The target is an acyl carrier protein from Streptomycetaceae: MADLRADVVAFLRSRRPDLADIPPDLDLIEAEILDSLGFMVLLTLLEERTGHEFDLDTVTREDYRTLARMEERLLARLPDPGPGSGARLPAAGPGGREGRA

The starting binder is a nanobody, numbered sequentially along its chain: QVQLVESGGGLVQAGGSLRLSCAASGFKYKPLIVWWYRQAPGKEREWVAAINPNFSRTWYADSVKGRFTISRDNAKNTVYLQMNSLKPEDTAVYYCNVLQLIGPFDVEEYWGQGTQVTVSA

This is the structural model for those sequences.
């Protein structure tokens, strides 16, 4: 839980490095910190981090309006897999991550 | 070095179809999101469609919804944009953009050179 919240904060700060702190009730949409495209990226990062697949049909702007909302509506939905779930392997990526030339 | 090569552009009459390809080579890790953008003369570059190849999730701009379909072939590291019911307004250079995850929350962005699509009346 704490890792995921910290991950979200780090992502938001990478987009807005001028932010020293992001209050849990700050309206991220009104402040223009997060739009639908930025949220697509954030959601994808969370899925890669956790192995959990969100149901996009149930995700709305209200779910990412604030950090508190994300915690309540999205991050809390990231349970440990129950019996019979597929393997969760946040395995090392493909070989060779040094392609940043 | 990652390279992105768009292909499939050309001249087509209104109402026609084209399929664009974005082939990735030199890949060391899987893409996080692949985007198609376009830029018409004198206009800002705008996104058109996106796909997360790992989860088969797709997104479309309203202007192309129902006419364009993005898809992927992960074995070939290739993303496609099927463009149907083309209009002169779709005339643009179409660009492939790839976001890759290179650390826990560290991403890297790559752009292709673009492929021209021209739709005549």
């Amino acid at each position: 839980m704490a890792d995921l919240r910290a991950d979200v904060v780090a992502f938001l700060r990478s987009r807005r490095p001028d932010l020293a702190d992001i209050p849990p009730d700050l309206d991220l949409i009104e402040a223009e910190i997060l739009d639908s495209l930025g949220f697509m990226v954030l959601l994808t990062l969370l899925e890669e981090r956790t192995g959990h697949e969100f149901d996009l049909d149930t995700v709305t702007r209200e779910d990412y309006r604030t950090l508190a909302r994300m915690e309540e509506r999205l991050l809390a939905r990231l349970p440990d897999p129950g019996p019979g779930s597929g393997a969760r392997l946040p395995a090392a990526g493909p070989g060779g991550r040094e392609g940043r030339a | 070095q990652v390279q992105l090569v768009e292909s499939g552009g050309g001249l087509v009459q209104a109402g026609g179809s084209l399929r664009l390809s974005c082939a990735a080579s030199g890949f060391k890790y899987k893409p996080l999101i692949v985007w198609w953008y376009r830029q018409a003369p004198g206009k800002e570059r705008e996104w058109v469609a996106a796909i997360n190849p790992n989860f088969s999730r797709t997104w479309y701009a309203d202007s192309v919804k129902g006419r364009f379909t993005i898809s992927r072939d992960n074995a070939k590291n290739t993303v496609y944009l099927q463009m149907n019911s083309l209009k002169p307004e779709d005339t643009a250079v179409y660009y492939c953009n790839v976001l890759q995850l290179i650390g826990p929350f560290d991403v890297e962005e790559y752009w292709g050179q673009g492929t021209q699509v021209t739709v005549s009346a």

All structures and binding outcomes here are computed predictions, not measurements.

Problem: What does changing the binder's isoleucine 33 to glutamate do in CDR1?

Solution: Predicted binding is weaker, so the starting design remains the parent, the design each step builds on. Ile33 rests against the target's Val41 and Thr44. The variant cannot be placed reliably, leaving the cause uncertain.

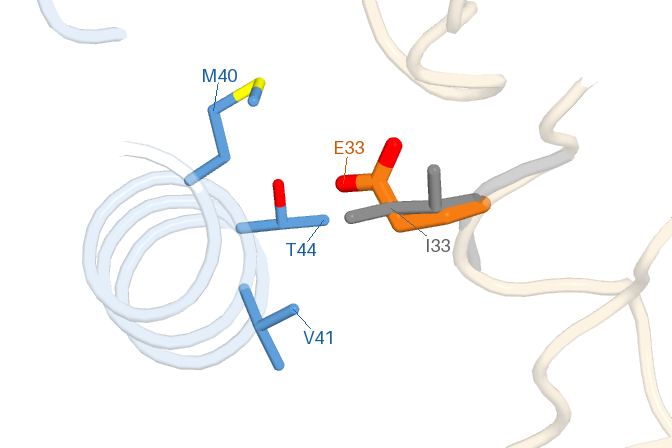
Isoleucine 33 to glutamate on the parent's pose, with the old side chain gray, the new one orange, and target Met40, Val41 and Thr44 blue. The close-ups each come from a single predicted structure, whose polar contacts are dashed; a bond that most other predictions lack is treated as absent in the text.

Problem: How does leucine 99 to tryptophan fare in CDR3?

Solution: It is predicted to diminish binding and is dropped. Leu99 meets Val41 on a target helix. A bulky ring may fit poorly there, though no dependable pose shows this.

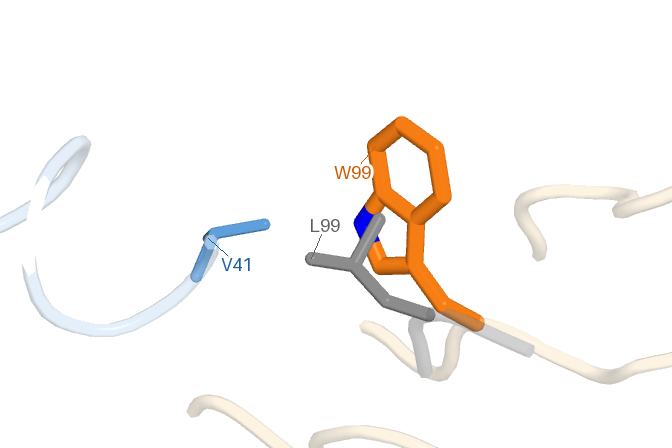
Leucine 99 to tryptophan on the parent's pose, beside target Val41.

Problem: What about tyrosine 29 to leucine in CDR1, with aspartate 106 to glutamate in CDR3?

Solution: Predicted binding is reduced, and neither edit stays. Neither original residue holds a consistent target contact, and the variant's placement is uncertain, so contacts offer no explanation.

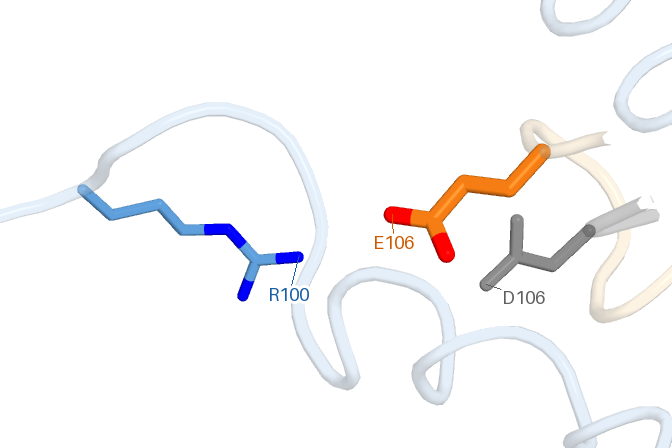
Aspartate 106 to glutamate, with target Arg100.

Problem: What follows from asparagine 52 to threonine in CDR2?

Solution: Predicted binding is essentially unchanged, and the parent stands. Asn52 grazes the target's Thr44 and Glu47; in a shifted pose, threonine grazes Met40 and Thr44, trading one marginal contact for another.

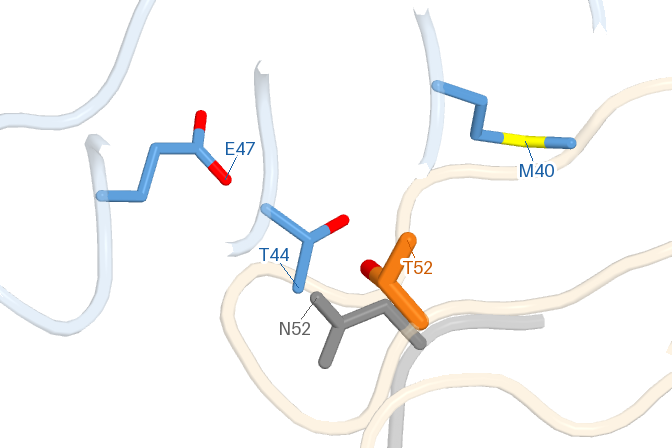
Asparagine 52 to threonine, near target Met40, Thr44 and Glu47.

Problem: How does CDR3 take leucine 101 to glutamate plus aspartate 106 to valine?

Solution: Predicted binding is stronger, making this the parent. Glu101 lies against the target's Leu45, which leucine only brushed, and Val106 gains a light touch on target Ser14. As the binder shifts, its Phe105 reaches target Leu42 and Leu46, and its Val107 reaches Leu45. This added hydrophobic packing may explain the gain, but neither edit can be credited alone.

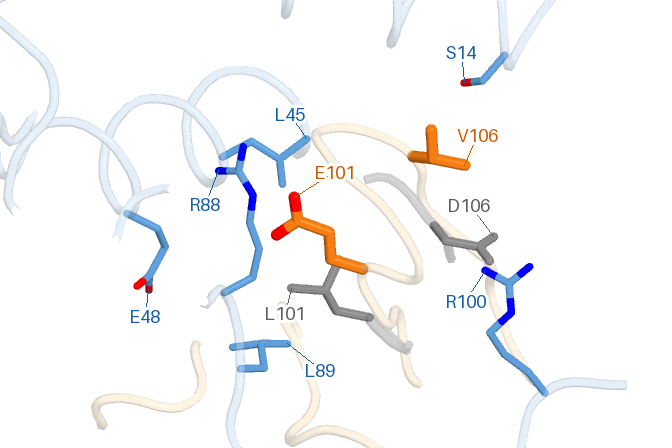
Leucine 101 to glutamate and aspartate 106 to valine, with target residues including Ser14, Leu45 and Glu48.

Problem: What does glutamate 101 to histidine do?

Solution: Predicted binding is reduced, so Glu101 stays. The ring may suit the spot beside target Leu45 less well than flexible glutamate, but there is no trustworthy pose to check.

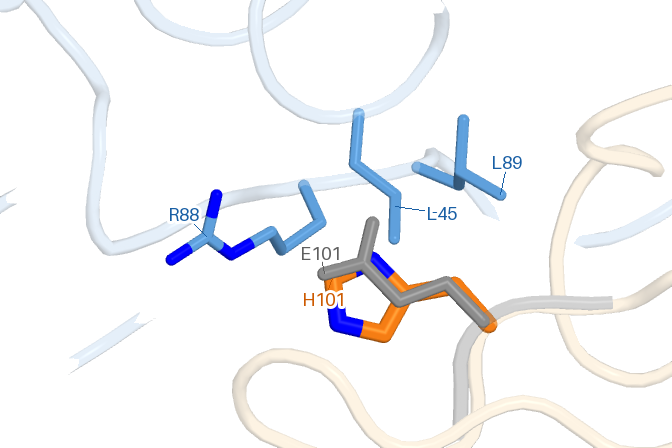
Glutamate 101 to histidine on the parent's pose, with target Leu45, Arg88 and Leu89.

Problem: Next door, what about isoleucine 102 to aspartate?

Solution: The edit is predicted to diminish binding and is discarded. Ile102 has no stable partner, and aspartate only skims the target's Arg88. The binder moves and its Leu99 loses target Val41, a plausible cost.

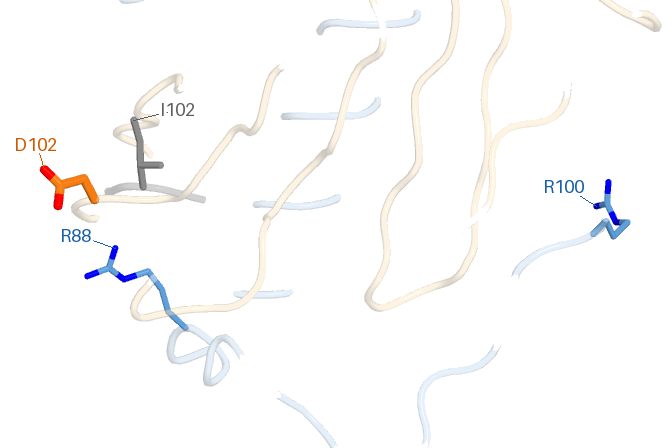
Isoleucine 102 to aspartate, with target Arg88 and Arg100.

Problem: How does isoleucine 33 to glutamate fare on the current parent?

Solution: Predicted binding is improved, and the edit is kept. Glutamate preserves isoleucine's packing against target Val41 and Thr44 while adding a hydrogen bond to Thr44. In the adjusted pose, binder Phe105 forms a backbone hydrogen bond with target Phe11, and binder Val107 moves from Leu45 to Phe11. These gains apparently outweigh binder Leu32 leaving Thr44 and binder Glu101 approaching the target's like-charged Glu48. Compare the first step: an edit's effect can depend on the rest of the design.

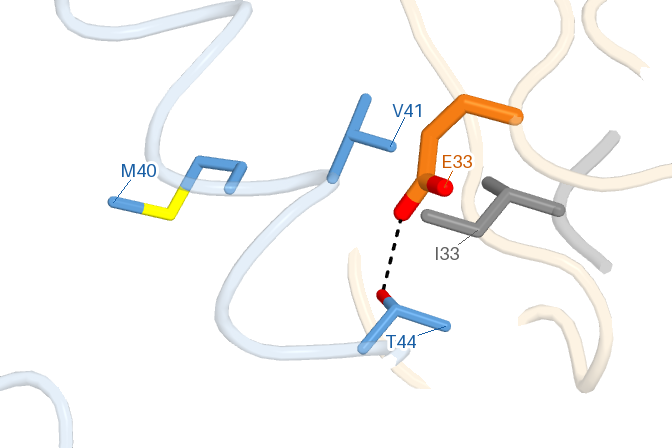
Isoleucine 33 to glutamate, beside target Met40, Val41 and Thr44.

Problem: What comes of phenylalanine 55 to glutamine and threonine 58 to glutamate in CDR2?

Solution: Predicted binding is about the same, and the parent is retained. Neither position engages the target consistently, before or after.

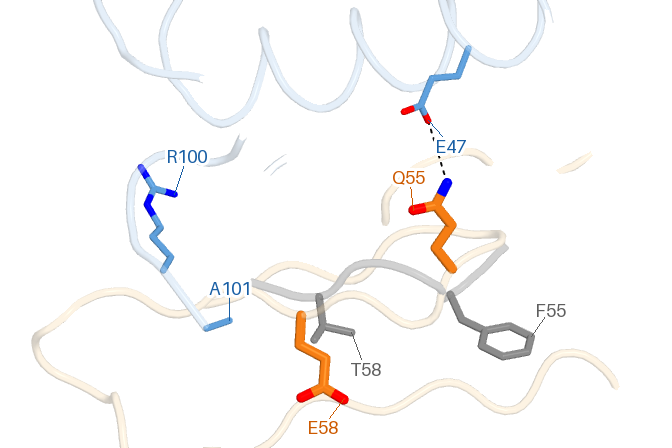
Phenylalanine 55 to glutamine and threonine 58 to glutamate, with target Glu47, Arg100 and Ala101.

Problem: And asparagine 97 to aspartate with glutamate 108 to glutamine in CDR3?

Solution: Together they are predicted to boost binding, and both carry forward. They relocate a negative charge within the loop, but neither position has a lasting target contact in either design, so the gain is unexplained.

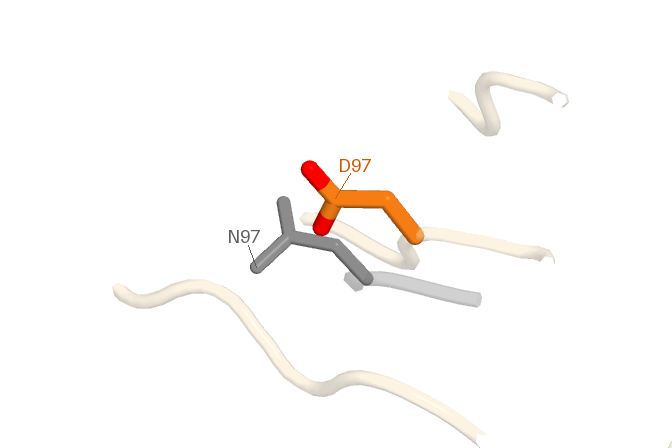
Asparagine 97 to aspartate, with no target residue close enough to draw.

Problem: What is the effect of proline 104 to arginine in CDR3?

Solution: Predicted binding is stronger, giving a new parent. Proline just brushes the target's Ala10. With the pose shifted, the longer arginine lies against target Asp7 and Arg49 and forms a salt bridge with Asp7. That attraction seems to outweigh the nearby positive charge of Arg49.

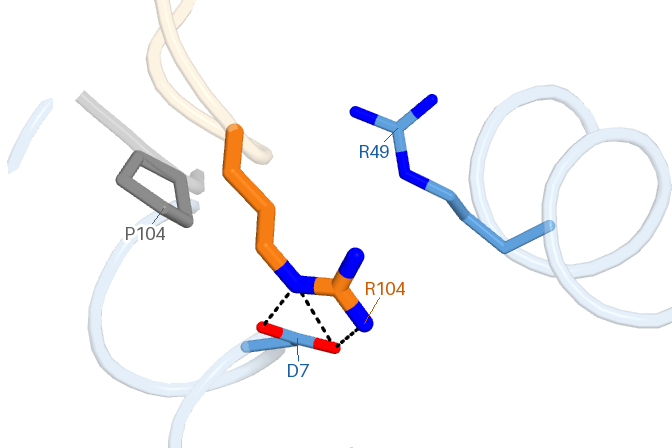
Proline 104 to arginine, with target Asp7 and Arg49.

Problem: How do leucine 32 to isoleucine in CDR1 and leucine 99 to tryptophan work together?

Solution: Predicted binding is weaker, and both are dropped. Ile32 adds target Val41 to its Leu45 contact, while Trp99 spreads beyond Val41 to target Phe11, Arg15 and Leu37. However, the binder shifts: its Lys30 loses a salt bridge to target Glu48, and its Pro53 and Arg57 leave target Thr44 and Leu56, respectively. The local gains may not repay these losses.

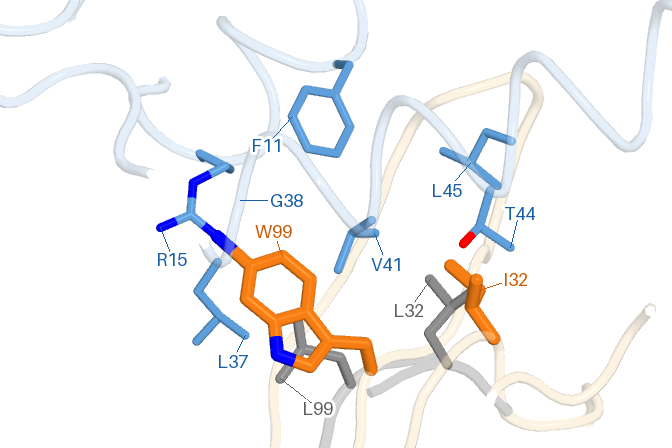
Leucine 32 to isoleucine and leucine 99 to tryptophan, with target residues including Phe11, Arg15, Val41 and Leu45.

Problem: What about asparagine 54 to arginine in CDR2, with aspartate 97 to asparagine?

Solution: The pair is predicted to diminish binding, so the parent holds. Unlike Asn54, Arg54 forms a salt bridge with target Glu48, but binder Lys30 loses its own, and binder Arg57 loses a hydrogen bond to target Phe54. Position 97 still has no steady contact, yet reverting it undoes half of an earlier favorable pair. Either edit could be responsible.

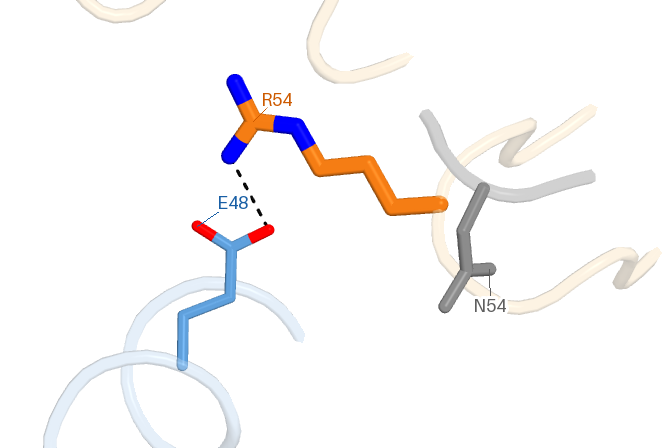
Asparagine 54 to arginine, beside target Glu48.

Problem: What does leucine 99 to tryptophan do alone on this parent?

Solution: Predicted binding is again reduced, and leucine stays. Tryptophan keeps target Val41 and adds Phe11 and Arg15, but the binder's framework Trp47 slips off target Leu37. The larger ring probably nudges the binder out of a better fit.

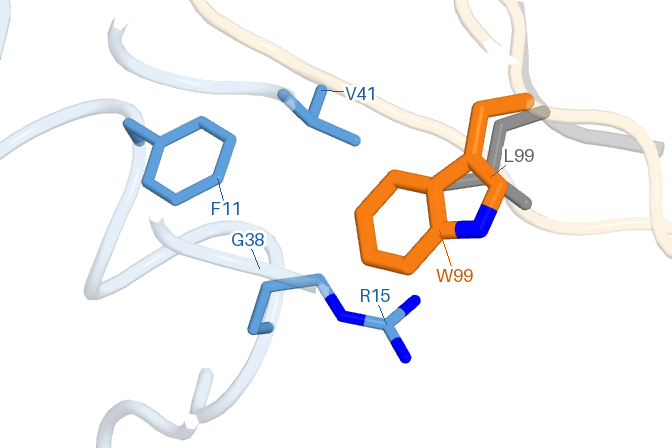
Leucine 99 to tryptophan, among target Phe11, Arg15, Gly38 and Val41.

Problem: And leucine 32 to isoleucine alone?

Solution: Predicted binding is weaker, so Leu32 remains. Both isomers contact the target's Leu45, although the pose moves. Branching nearer the backbone might matter, but the contacts do not settle it.

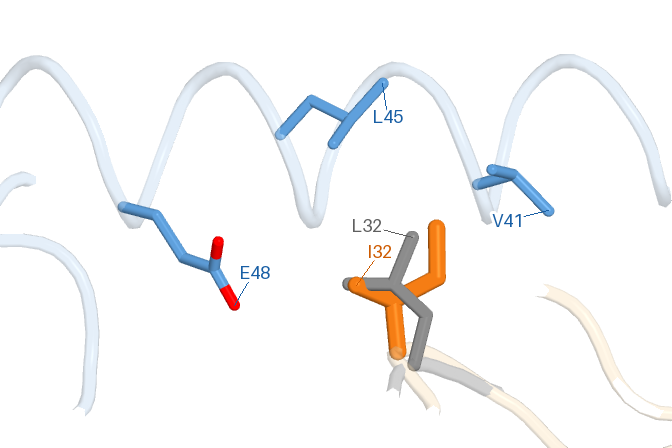
Leucine 32 to isoleucine, with the parent overlaid on the new pose near target Val41, Leu45 and Glu48.

Problem: How does asparagine 52 to threonine fare on this parent?

Solution: This time predicted binding is reduced, and the edit is set aside. Either residue only grazes target Thr44. The binder shifts, its Pro53 leaving Thr44 while its Leu32, Asn54 and Phe55 gain contacts, so no clear cause emerges.

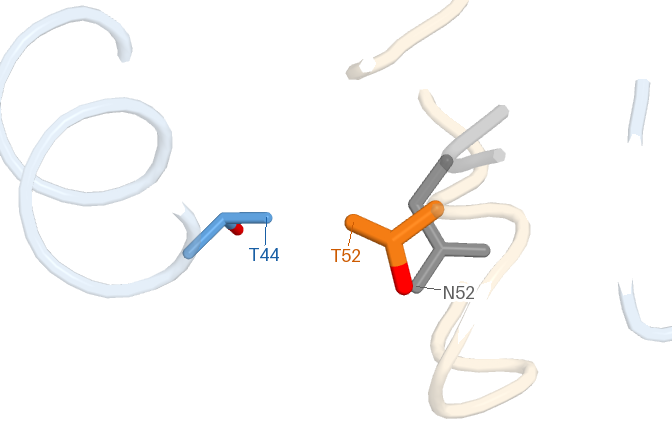
Asparagine 52 to threonine, beside target Thr44.

Problem: What happens with alanine 50 to leucine and arginine 57 to tyrosine in CDR2?

Solution: Predicted binding is far weaker, and neither is kept. Ala50 has no regular partner, but Arg57 forms a salt bridge with target Glu47, hydrogen bonds to the backbone of Phe54 and lies against Leu56 and Pro90. Tyrosine cannot supply that charge, though with two edits and no reliable pose, the cause stays open.

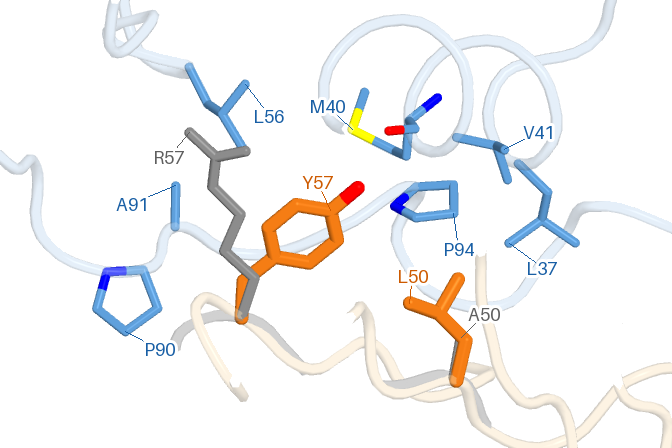
Alanine 50 to leucine and arginine 57 to tyrosine on the parent's pose, with target residues including Met40, Leu56 and Pro90.

Problem: What does arginine 57 to glutamate do?

Solution: It is predicted to diminish binding sharply, so Arg57 stays. Glutamate keeps none of arginine's contacts and is probably repelled by target Glu47. As the pose changes, binder Lys30, Glu33 and Pro53 also lose contacts.

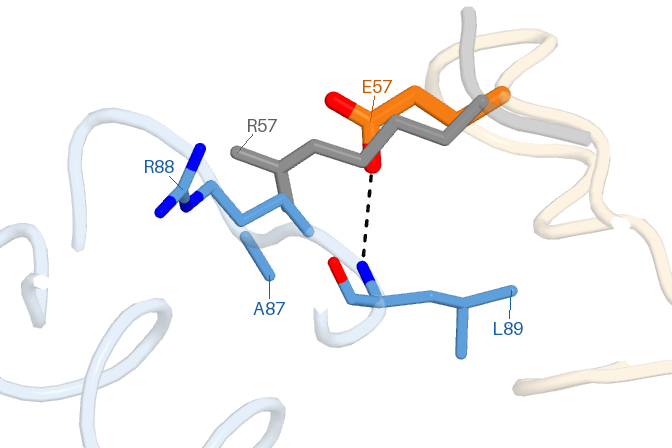
Arginine 57 to glutamate, with the parent overlaid on the new pose near target Ala87, Arg88 and Leu89.

Problem: What about glutamate 109 to glycine in CDR3?

Solution: Predicted binding is greatly reduced, and the parent stands. Glycine gives up the salt bridge to target Arg15. The binder shifts, losing the backbone hydrogen bonds that link its Phe105 and Val107 to target Phe11 and Ser14, along with its Lys30 salt bridge. Both the missing charge and glycine's flexibility may unsettle the loop.

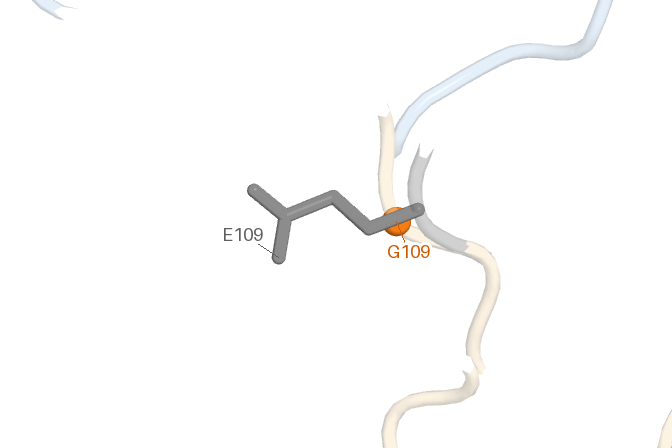
Glutamate 109 to glycine, with the parent overlaid on the new pose and no target residue close enough to draw.

The best design is the parent established by proline 104 to arginine: QVQLVESGGGLVQAGGSLRLSCAASGFKYKPLEVWWYRQAPGKEREWVAAINPNFSRTWYADSVKGRFTISRDNAKNTVYLQMNSLKPEDTAVYYCDVLQEIGRFVVQEYWGQGTQVTVSA

It carries Glu33, Asp97, Glu101, Arg104, Val106 and Gln108. Its predicted binding is far stronger than the starting design's, and its interface is modelled with confidence.

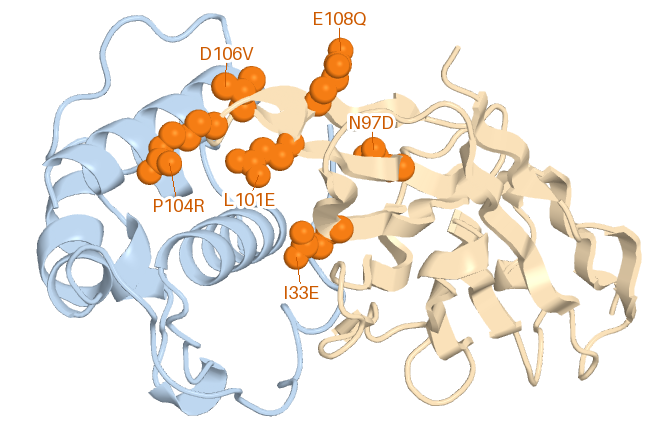
The final complex, with the target pale blue, the binder pale orange and side chains that differ from the start as orange spheres.

The predictions favor a binder that covers the target's helices with hydrophobic side chains. Binder Phe105 sits among target Phe11, Leu42, Leu45 and Leu46. Binder Trp35, Trp47 and Leu99 cover the patch at target Leu37 and Val41, while the binder's Trp59 meets Met40 and its Leu32 meets Leu45.

Around that core, they favor matched charges, above all binder Arg57 against target Glu47 and binder Glu109 against target Arg15. The binder's Arg104 and Lys30 likewise pair with target Asp7 and Glu48. Glutamate at binder position 33, hydrogen bonding to target Thr44, is favored once Glu101 and Val106 are present.

They disfavor reversing the charge at binder position 57, glycine at 109, tryptophan at 99, isoleucine at 32, histidine at 101 and aspartate at 102. Against this target, a new local contact seldom improves predicted binding when it comes at the expense of an established salt bridge.